Designing a nanobody against a Bacillales nucleotidyltransferase

The nanobody covers a surface of this Bacillales nucleotidyltransferase where helices lie beside strands. The helices offer leucine, tyrosine and methionine side chains for hydrophobic packing, while the strands and nearby loops offer aspartates and backbone groups available for hydrogen bonds.

Target sequence: MLLDEIEKDKDNILDIFDRYGASNVRIMGSVSKREETELSDIDFVVTLYKLPDGKSDLVRYMGLLKDLESYFKRNIDLADEEQICTMYRKALSEAYHLER

Starting nanobody: QVQLVESGGGSVQAGGSLRLSCAASGRIDSRYLMAWFRQAPGKERENVAVIKLSNGIAYYAESVKGRFTISRDNAKNTVYLQMNSLKPEDTAVYYCAARDRGYSDSNFSGRFAYWGQGTQVTVSS

Computed backbone of the complex, before any changes:
């Protein structure tokens, strides 16, 4: 299943997130439940923090999204935890945490 | 196939407000990322804001953060850009755009594939 493949390569994957100041990487949705198909999105939730490079949040979000799509060759659904409303926090508490 | 039509552009004094609308026709679903871009004469087109239709999460260029708000009304298939505290440097043609869902069999681009015709915003000092 895709989670097992992600865990095998997690250091390289987490390096992508680190490049954009994204941490606390969690996987949600069908992939976290091991119910994905070949057409399923990968749903990521992260904490974005400002880097000293001066890039805007828009540039960082779009850059990270593009690099994840290129790496996985799948549609990526990427969300910043600070912008998720309270209603979704229960689903977030059940997320798969990707850690080194 | 998606068609995008912008409206709400016009002229306003510095400090004023305008609200742009982008009506989509055809198939739009929650996986689309929608955006506003702008292009001033002699300058490159720049991304101003993006919104994810599934959850309403939005990101802004630094130059408009705190002044502009992108929003959605999924029932009307419409995206908005509320522009407050307008400045002469905001003068541009504003374009609504929609991003293809990303990966495809033949070509993965992650680029904005659908564009409106643009609407002029002019801010006078």
């Amino acid at each position: 299943m895709l989670l097992d493949e992600i865990e095998k390569d997690k250091d390289n994957i987490l390096d992508i997130f680190d490049r954009y100041g994204a941490s606390n990487v969690r996987i949600m949705g069908s992939v976290s439940k091991r119910e994905e198909t070949e057409l399923s999105d990968i749903d990521f939730v992260v904490t974005l923090y400002k880097l000293p490079d001066g890039k805007s949040d828009l540039v960082r979000y779009m850059g990270l999204l593009k690099d994840l799509e290129s790496y996985f060759k799948r549609n990526i659904d990427l969300a910043d935890e600070e912008q998720i409303c309270t209603m979704y926090r229960k689903a977030l508490s059940e997320a798969y945490h990707l850690e080194r | 196939q998606v068609q995008l039509v912008e409206s709400g552009g016009g002229s306003v004094q510095a400090g004023g407000s305008l609200r742009l609308s982008c009506a989509a026709s055809g198939r739009i679903d929650s996986r689309y990322l929608m955006a506003w871009f702008r292009q001033a004469p002699g300058k490159e087109r720049e991304n101003v804001a993006v919104i994810k239709l599934s959850n309403g999460i939005a990101y802004y260029a630094e130059s408009v953060k705190g002044r502009f708000t992108i929003s959605r009304d999924n029932a009307k298939n419409t995206v908005y850009l509320q522009m407050n505290s307008l400045k002469p440097e905001d003068t541009a043609v504003y374009y609504c755009a929609a991003r293809d869902r990303g990966y495809s069999d033949s070509n993965f681009s992650g680029r904005f594939a659908y564009w409106g015709q643009g609407t002029q915003v002019t801010v006078s000092s």

All structures and binding effects here are computed, not measured, and may be mistaken. Residues are numbered sequentially along each chain, rather than by an antibody scheme. Every change is made in the binder, and each design is compared with the baseline, the best design so far.

1. Consider D105G. Does it raise, lower or preserve binding? Prediction: it raises it. In CDR3, D105 has no stable partner, whereas G105 forms a backbone-to-backbone hydrogen bond with target K73. Glycine's flexibility may let the loop settle differently: binder F108 gains packing against target R74 and N75, while binder Y103 loses its packing against target K73 and R74. D105G is carried forward.

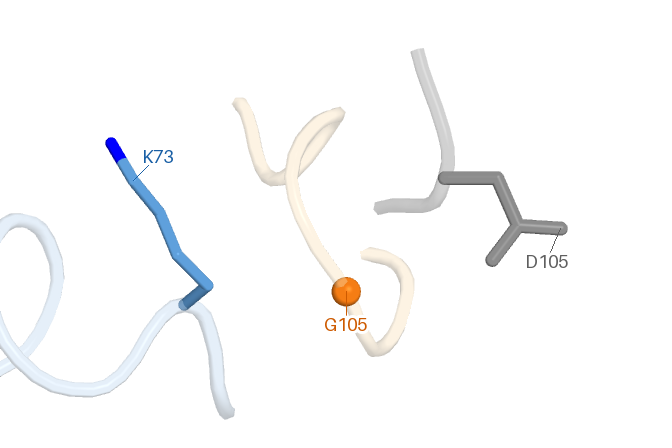
D105G beside target K73, with the old side chain in gray, the new residue in orange and the target in blue. The close-ups each come from a single predicted structure, whose polar contacts are dashed; the text goes by what most predictions agree on, which may be fewer bonds.

2. Is the I57N/A58T/S104R design worse at binding than the baseline? Prediction: yes, far worse. In the baseline, CDR2 residue I57 rests against target Q83, binder A58 grazes the same residue, and binder S104 hydrogen-bonds to the backbone of target E38. The new design has no reliable modelled pose, so contacts cannot show which change is responsible. The baseline stays.

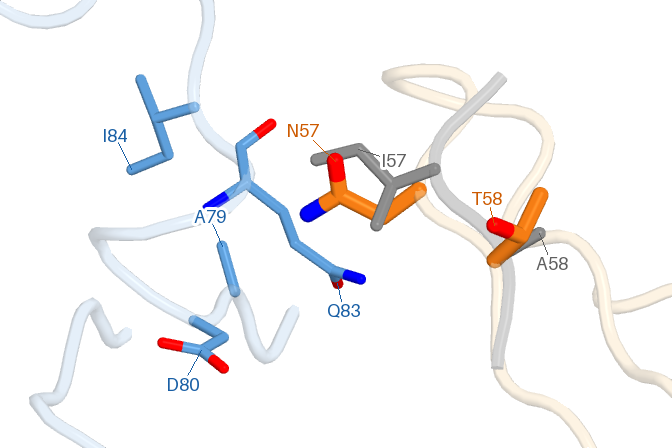
I57N and A58T near target A79, D80, Q83 and I84.

3. What binding outcome is expected from I57N/Y59F/S104R? Prediction: likely improved. Binder N57 keeps the packing against target Q83 and adds a hydrogen bond to the backbone of target D80. Binder F59 gives up tyrosine's hydrogen bonds and its contact with target Q83, but adds target L48 to its packing against L58, Y61 and D80. Binder R104 has no lasting partner. Two changes are shared with design 2, so the contrast points to positions 58 and 59. This becomes the baseline.

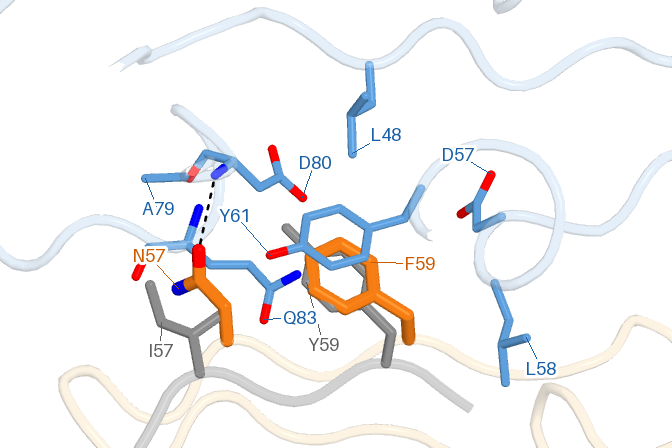
Y59F and I57N among target L48, L58, Y61, D80 and Q83.

4. Is N57Y/F108H a poorer binder than the baseline? Prediction: yes, much poorer. Binder Y57 still lies against target Q83 but lacks the bond to the D80 backbone, and H108 loses phenylalanine's contact with target E69. Binder A58 also loses its bond to target Q83, and F59 parts from target L48 and D80, suggesting that the bulky tyrosine disturbs its CDR2 neighbours. Neither change is isolated, and neither is kept.

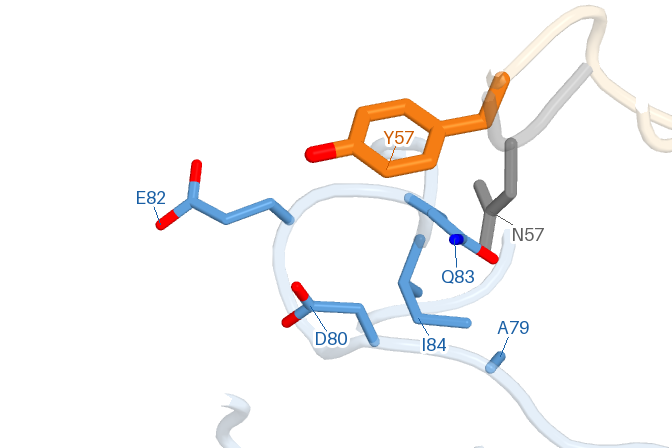
N57Y near target D80, E82 and Q83.

5. Is F59R positive, negative or null for affinity? Prediction: strongly negative, most likely. Arginine makes a salt bridge with target D80 and a hydrogen bond to target Q83, but abandons target L48 and L58. Binder N57 also loses its bond to the target backbone. The new polar contacts apparently cannot replace an aromatic ring seated against leucines. F59 stays.

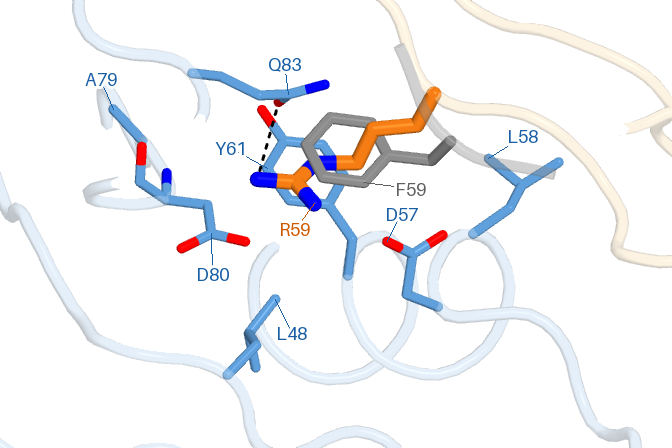
F59R among target L48, L58, Y61, D80 and Q83.

6. Consider F59Y/G102S. Does binding rise, fall or hold? Prediction: it falls sharply. Binder Y59 keeps most of the ring's partners and adds target D57, but loses target L48. In CDR3, S102 loses the backbone hydrogen bond that glycine makes to target N75. Either loss could matter, and the baseline is unchanged.

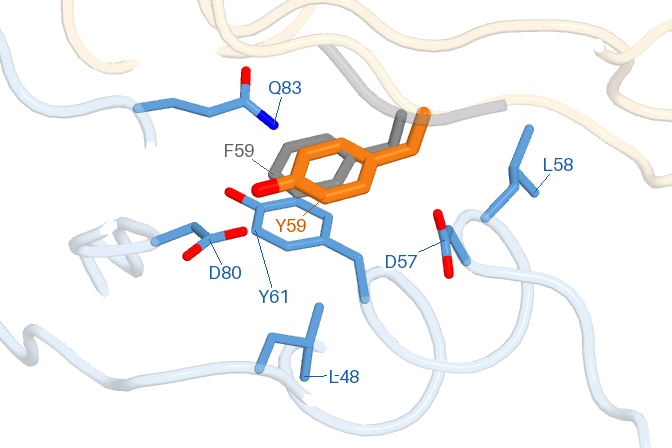
F59Y beside target L48, D57, L58 and Y61.

7. Does K52L/N57D bind worse than the baseline? Prediction: yes, far worse. Binder K52 forms a salt bridge with target D77, and N57 bonds to the backbone of target D80. No trustworthy pose emerges for their replacements. Removing a positive charge and adding a negative one beside these aspartates is plausibly unfavorable. Both changes are dropped.

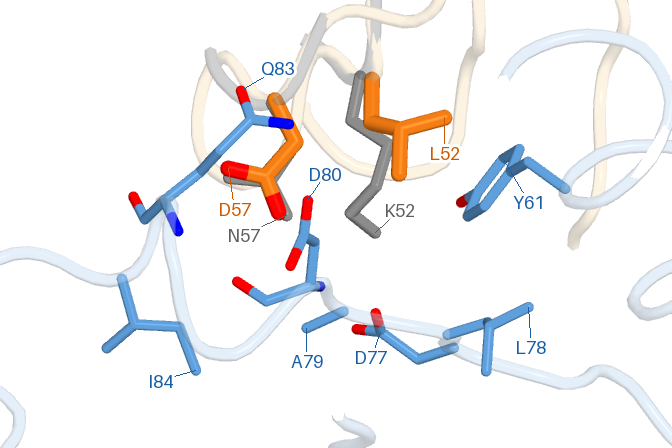
N57D and K52L near target Y61, D77, D80 and Q83.

8. How is V50I/R99P expected to compare with the baseline? Prediction: binding is likely much impaired. Binder V50 nestles against target L58 and M62, while R99 touches target M62 and pairs with target E69. Proline removes that charge and constrains the backbone, and isoleucine adds bulk, but without a dependable pose these are only possible causes. Neither is kept.

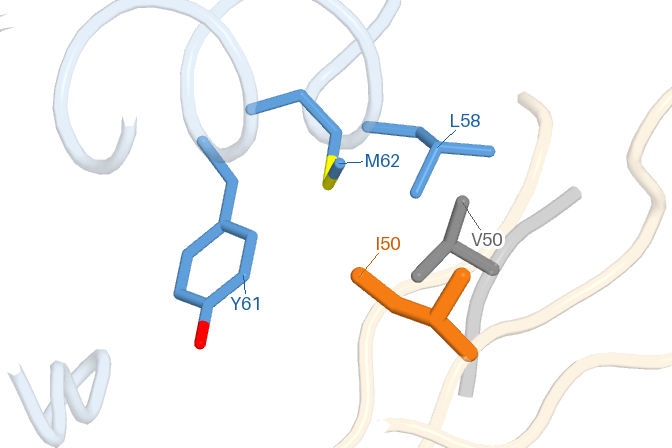
V50I beside target L58, Y61 and M62.

9. Is K52T/S54K a poorer binder than the baseline? Prediction: no, a better one. Binder T52 gives up the salt bridge with target D77 and sits against target Y61. Position 54, previously without a steady partner, now supplies a lysine that bridges to both target D43 and D77. The positive charge seems better placed where it reaches two aspartates. Both changes are carried forward.

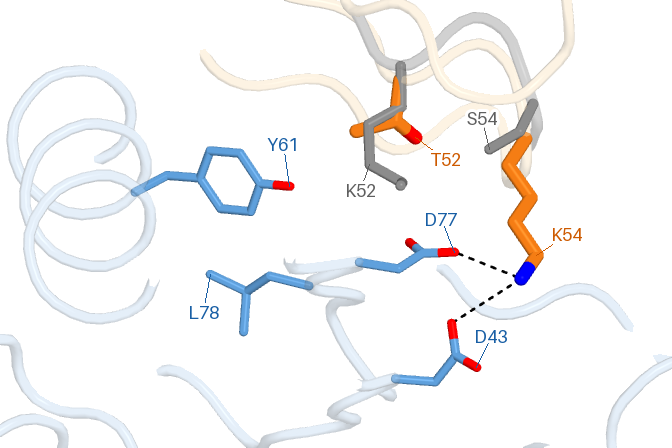
S54K and K52T with target D43, Y61 and D77.

10. Does L33Y rate as positive, negative or null for affinity? Prediction: null, most likely. In CDR1, leucine contacts target M62. Tyrosine instead meets target Y61 and L65 and hydrogen-bonds to the backbone of target I76. The exchange appears to be roughly even, and the baseline keeps L33.

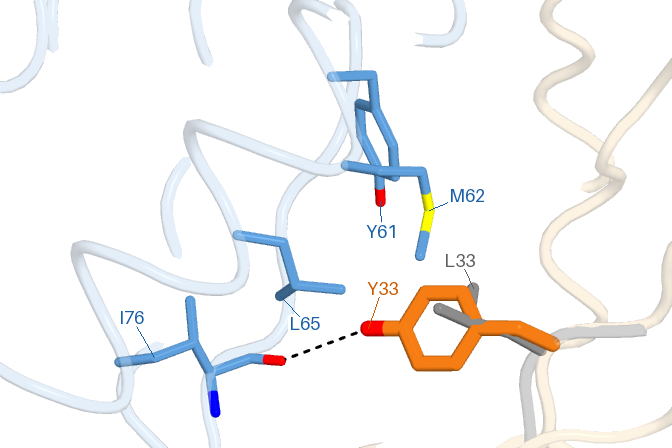
L33Y among target Y61, M62, L65 and I76.

11. Consider F59Y/R101S. Does it raise, lower or preserve binding? Prediction: it lowers it greatly. In the baseline, F59 fits against the patch around target L58 and Y61, while R101 pairs with target D41 and leans on target N75. Serine cannot form that salt bridge, but the new pose is too uncertain to assign blame. The baseline stands.

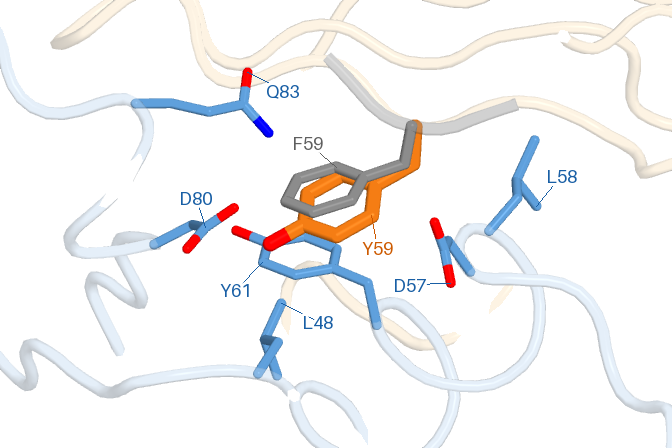
F59Y near target L48, L58, Y61 and D80.

12. Is F59Y alone worse at binding than the baseline? Prediction: yes, far worse. The ring still meets target D57, L58, Y61 and D80, but no longer L48. The added hydroxyl may be awkward to accommodate in this partly hydrophobic site. This single change could be enough to account for designs 6 and 11, leaving the effects of G102S and R101S unknown. F59 is retained.

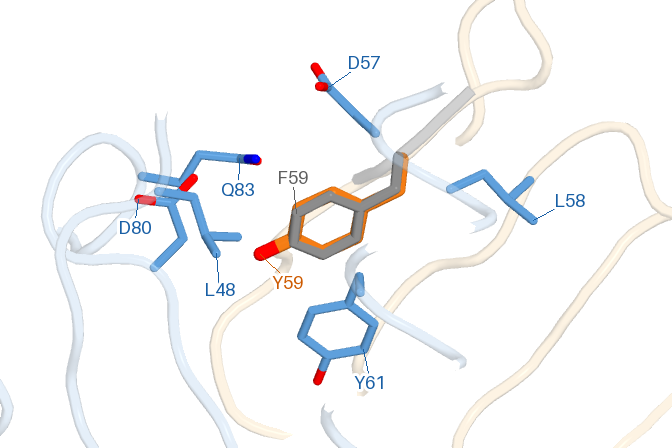
F59Y with target L48, D57, L58, Y61 and D80.

13. What is the expected binding outcome of N57R? Prediction: likely severely impaired. Asparagine bonds to the backbone of target D80 and Q83, and arginine trades those bonds for a salt bridge with D80. The pose shifts, costing binder K54 its bridge to target D43 and binder A58 its bond to target Q83. Fit seems to count for more here than complementary charge. N57 stays.

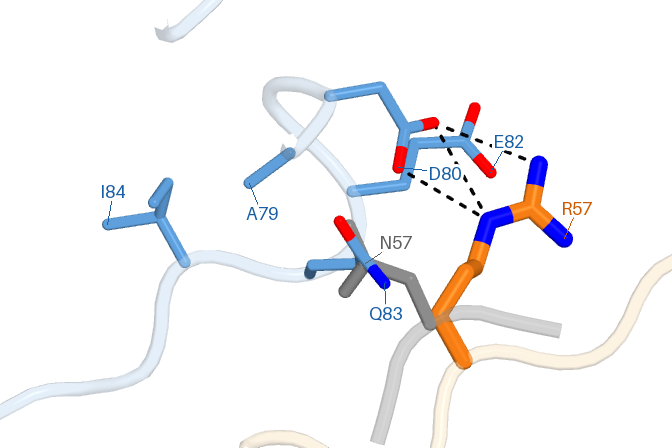
N57R beside target D80, E82 and Q83.

14. Is R101K/F108M a poorer binder than the baseline? Prediction: no, an equivalent one. Binder K101 loses the salt bridge with target D41 and only brushes target N75, while M108 preserves the packing against target E69. That bridge may therefore contribute little. The baseline is unchanged.

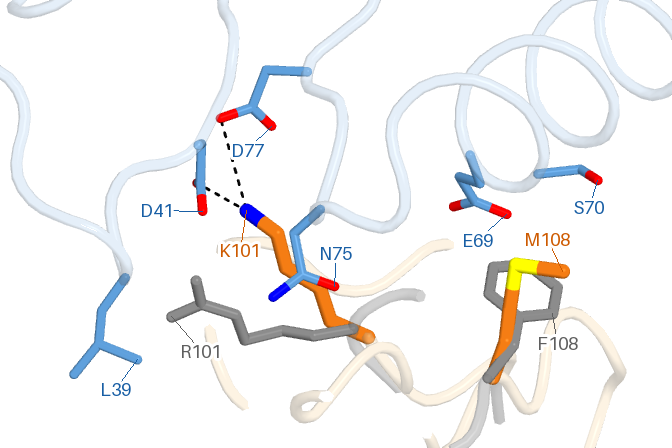
F108M and R101K near target D41, E69 and N75.

15. Is F108L positive, negative or null for affinity? Prediction: null, most likely. Leucine loses the contact with target E69 and just reaches target S70. Together with design 14, this suggests that position 108 does not need an aromatic ring. The baseline keeps F108.

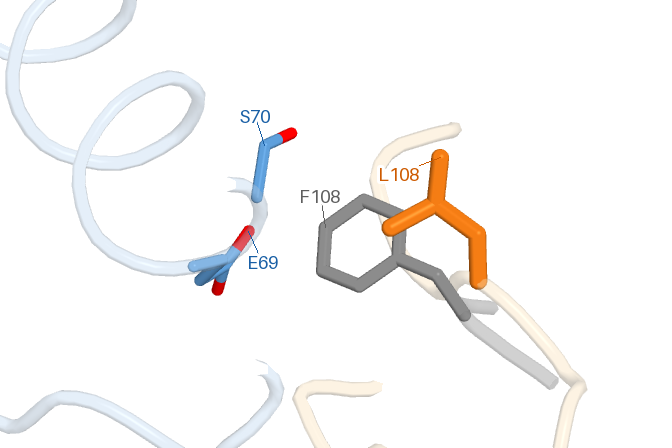
F108L beside target E69 and S70.

16. Consider N55Y/S106D. Does binding rise, fall or hold? Prediction: it rises. Binder N55 only skims the surface, whereas Y55 packs against target M28, D77, A79, I84 and Y88 and hydrogen-bonds to target D43. Position 106 has no stable contact before or after. The contacts suggest that tyrosine fills an underused site, although the two changes are not tested separately. Both are carried forward.

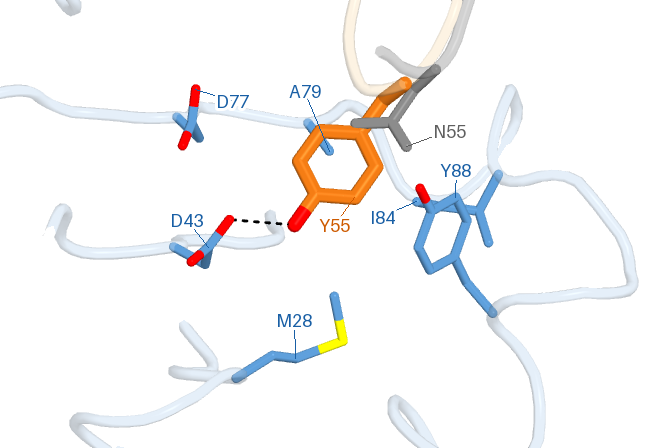
N55Y among target M28, D43, D77, A79, I84 and Y88.

17. Is N57L/Y103N worse at binding than the baseline? Prediction: yes, much worse. Binder L57 touches target A79, D80 and Q83, but its side chain cannot make asparagine's hydrogen bonds. Binder N103 loses tyrosine's packing against target K73 and R74 and the backbone bond to target N75. Binder F59 also slips from target L48 and D80. With losses in two loops, neither change can be singled out, and both are dropped.

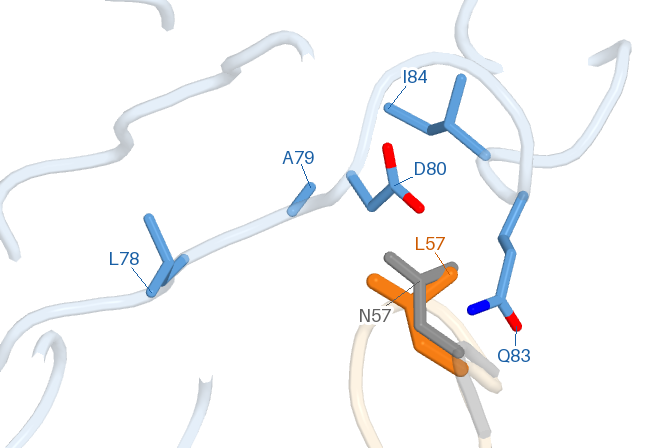
N57L near target A79, D80 and Q83.

18. What is expected of G102N relative to the baseline? Prediction: likely comparable binding. Glycine's backbone hydrogen bond to target N75 gives way to a glancing contact, so that bond appears dispensable. The baseline keeps G102.

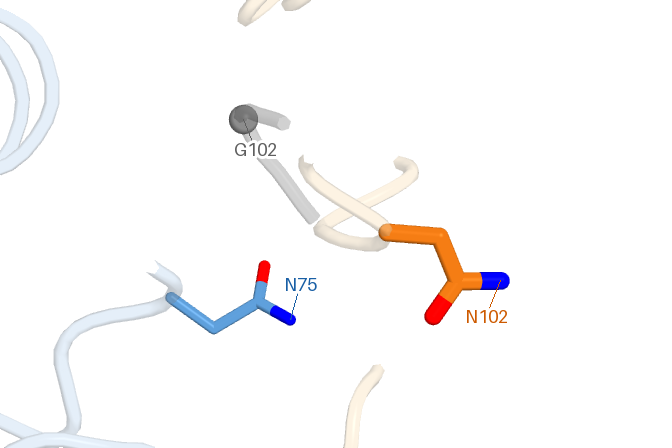
G102N beside target N75.

19. Is N57I/F59Y a poorer binder than the baseline? Prediction: yes, far poorer. Both positions return to their starting residues. Binder I57 rests on target A79 and Q83 without asparagine's two hydrogen bonds, a plausible cost. Binder Y59 bonds to target D80 and this time retains target L48, so keeping that contact is not sufficient. Neither change is kept.

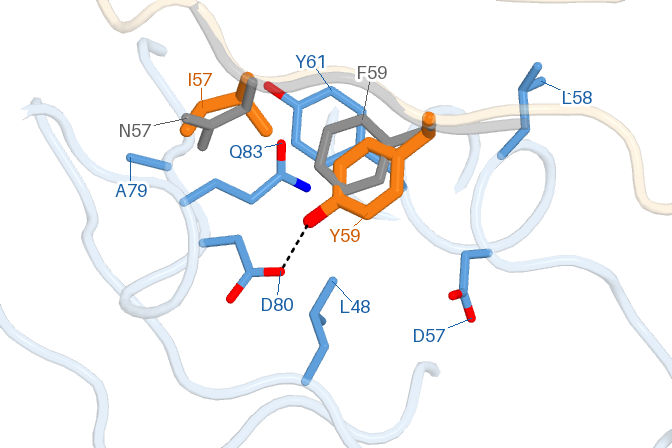
F59Y and N57I among target L48, Y61, A79, D80 and Q83.

The best overall is design 16, which carries K52T/S54K/N55Y/I57N/Y59F/S104R/D105G/S106D. It is predicted to bind far better than the starting nanobody, and its interface is modelled with confidence.

Final nanobody: QVQLVESGGGSVQAGGSLRLSCAASGRIDSRYLMAWFRQAPGKERENVAVITLKYGNAFYAESVKGRFTISRDNAKNTVYLQMNSLKPEDTAVYYCAARDRGYRGDNFSGRFAYWGQGTQVTVSS

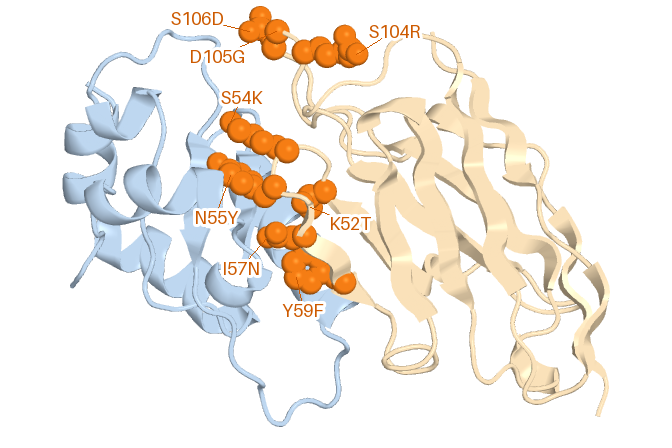
The whole final complex, with the target in pale blue, the binder in pale orange and side chains that differ from the start as orange spheres.

What does this target want from a binder? The predictions favor an interface centered on CDR2. They prefer phenylalanine at 59 against target L48, L58 and Y61, and a compact, neutral asparagine at 57 that bonds to the backbone of target D80 and Q83. They also favor lysine at 54, between target D43 and D77, and tyrosine at 55, reaching target M28, I84 and Y88, though each arrives with a second change.

In CDR3, the favored design has glycine at 105 and keeps R99 paired with target E69 and Y103 against target K73 and R74. Binder positions 33, 101, 102 and 108 appear to allow some variation.

The predictions argue against tyrosine or arginine at 59 and against replacing N57, since every design that does so fares far worse. Although this surface is acidic, a new salt bridge is not expected to help when it displaces hydrophobic packing or hydrogen bonds to the target's backbone.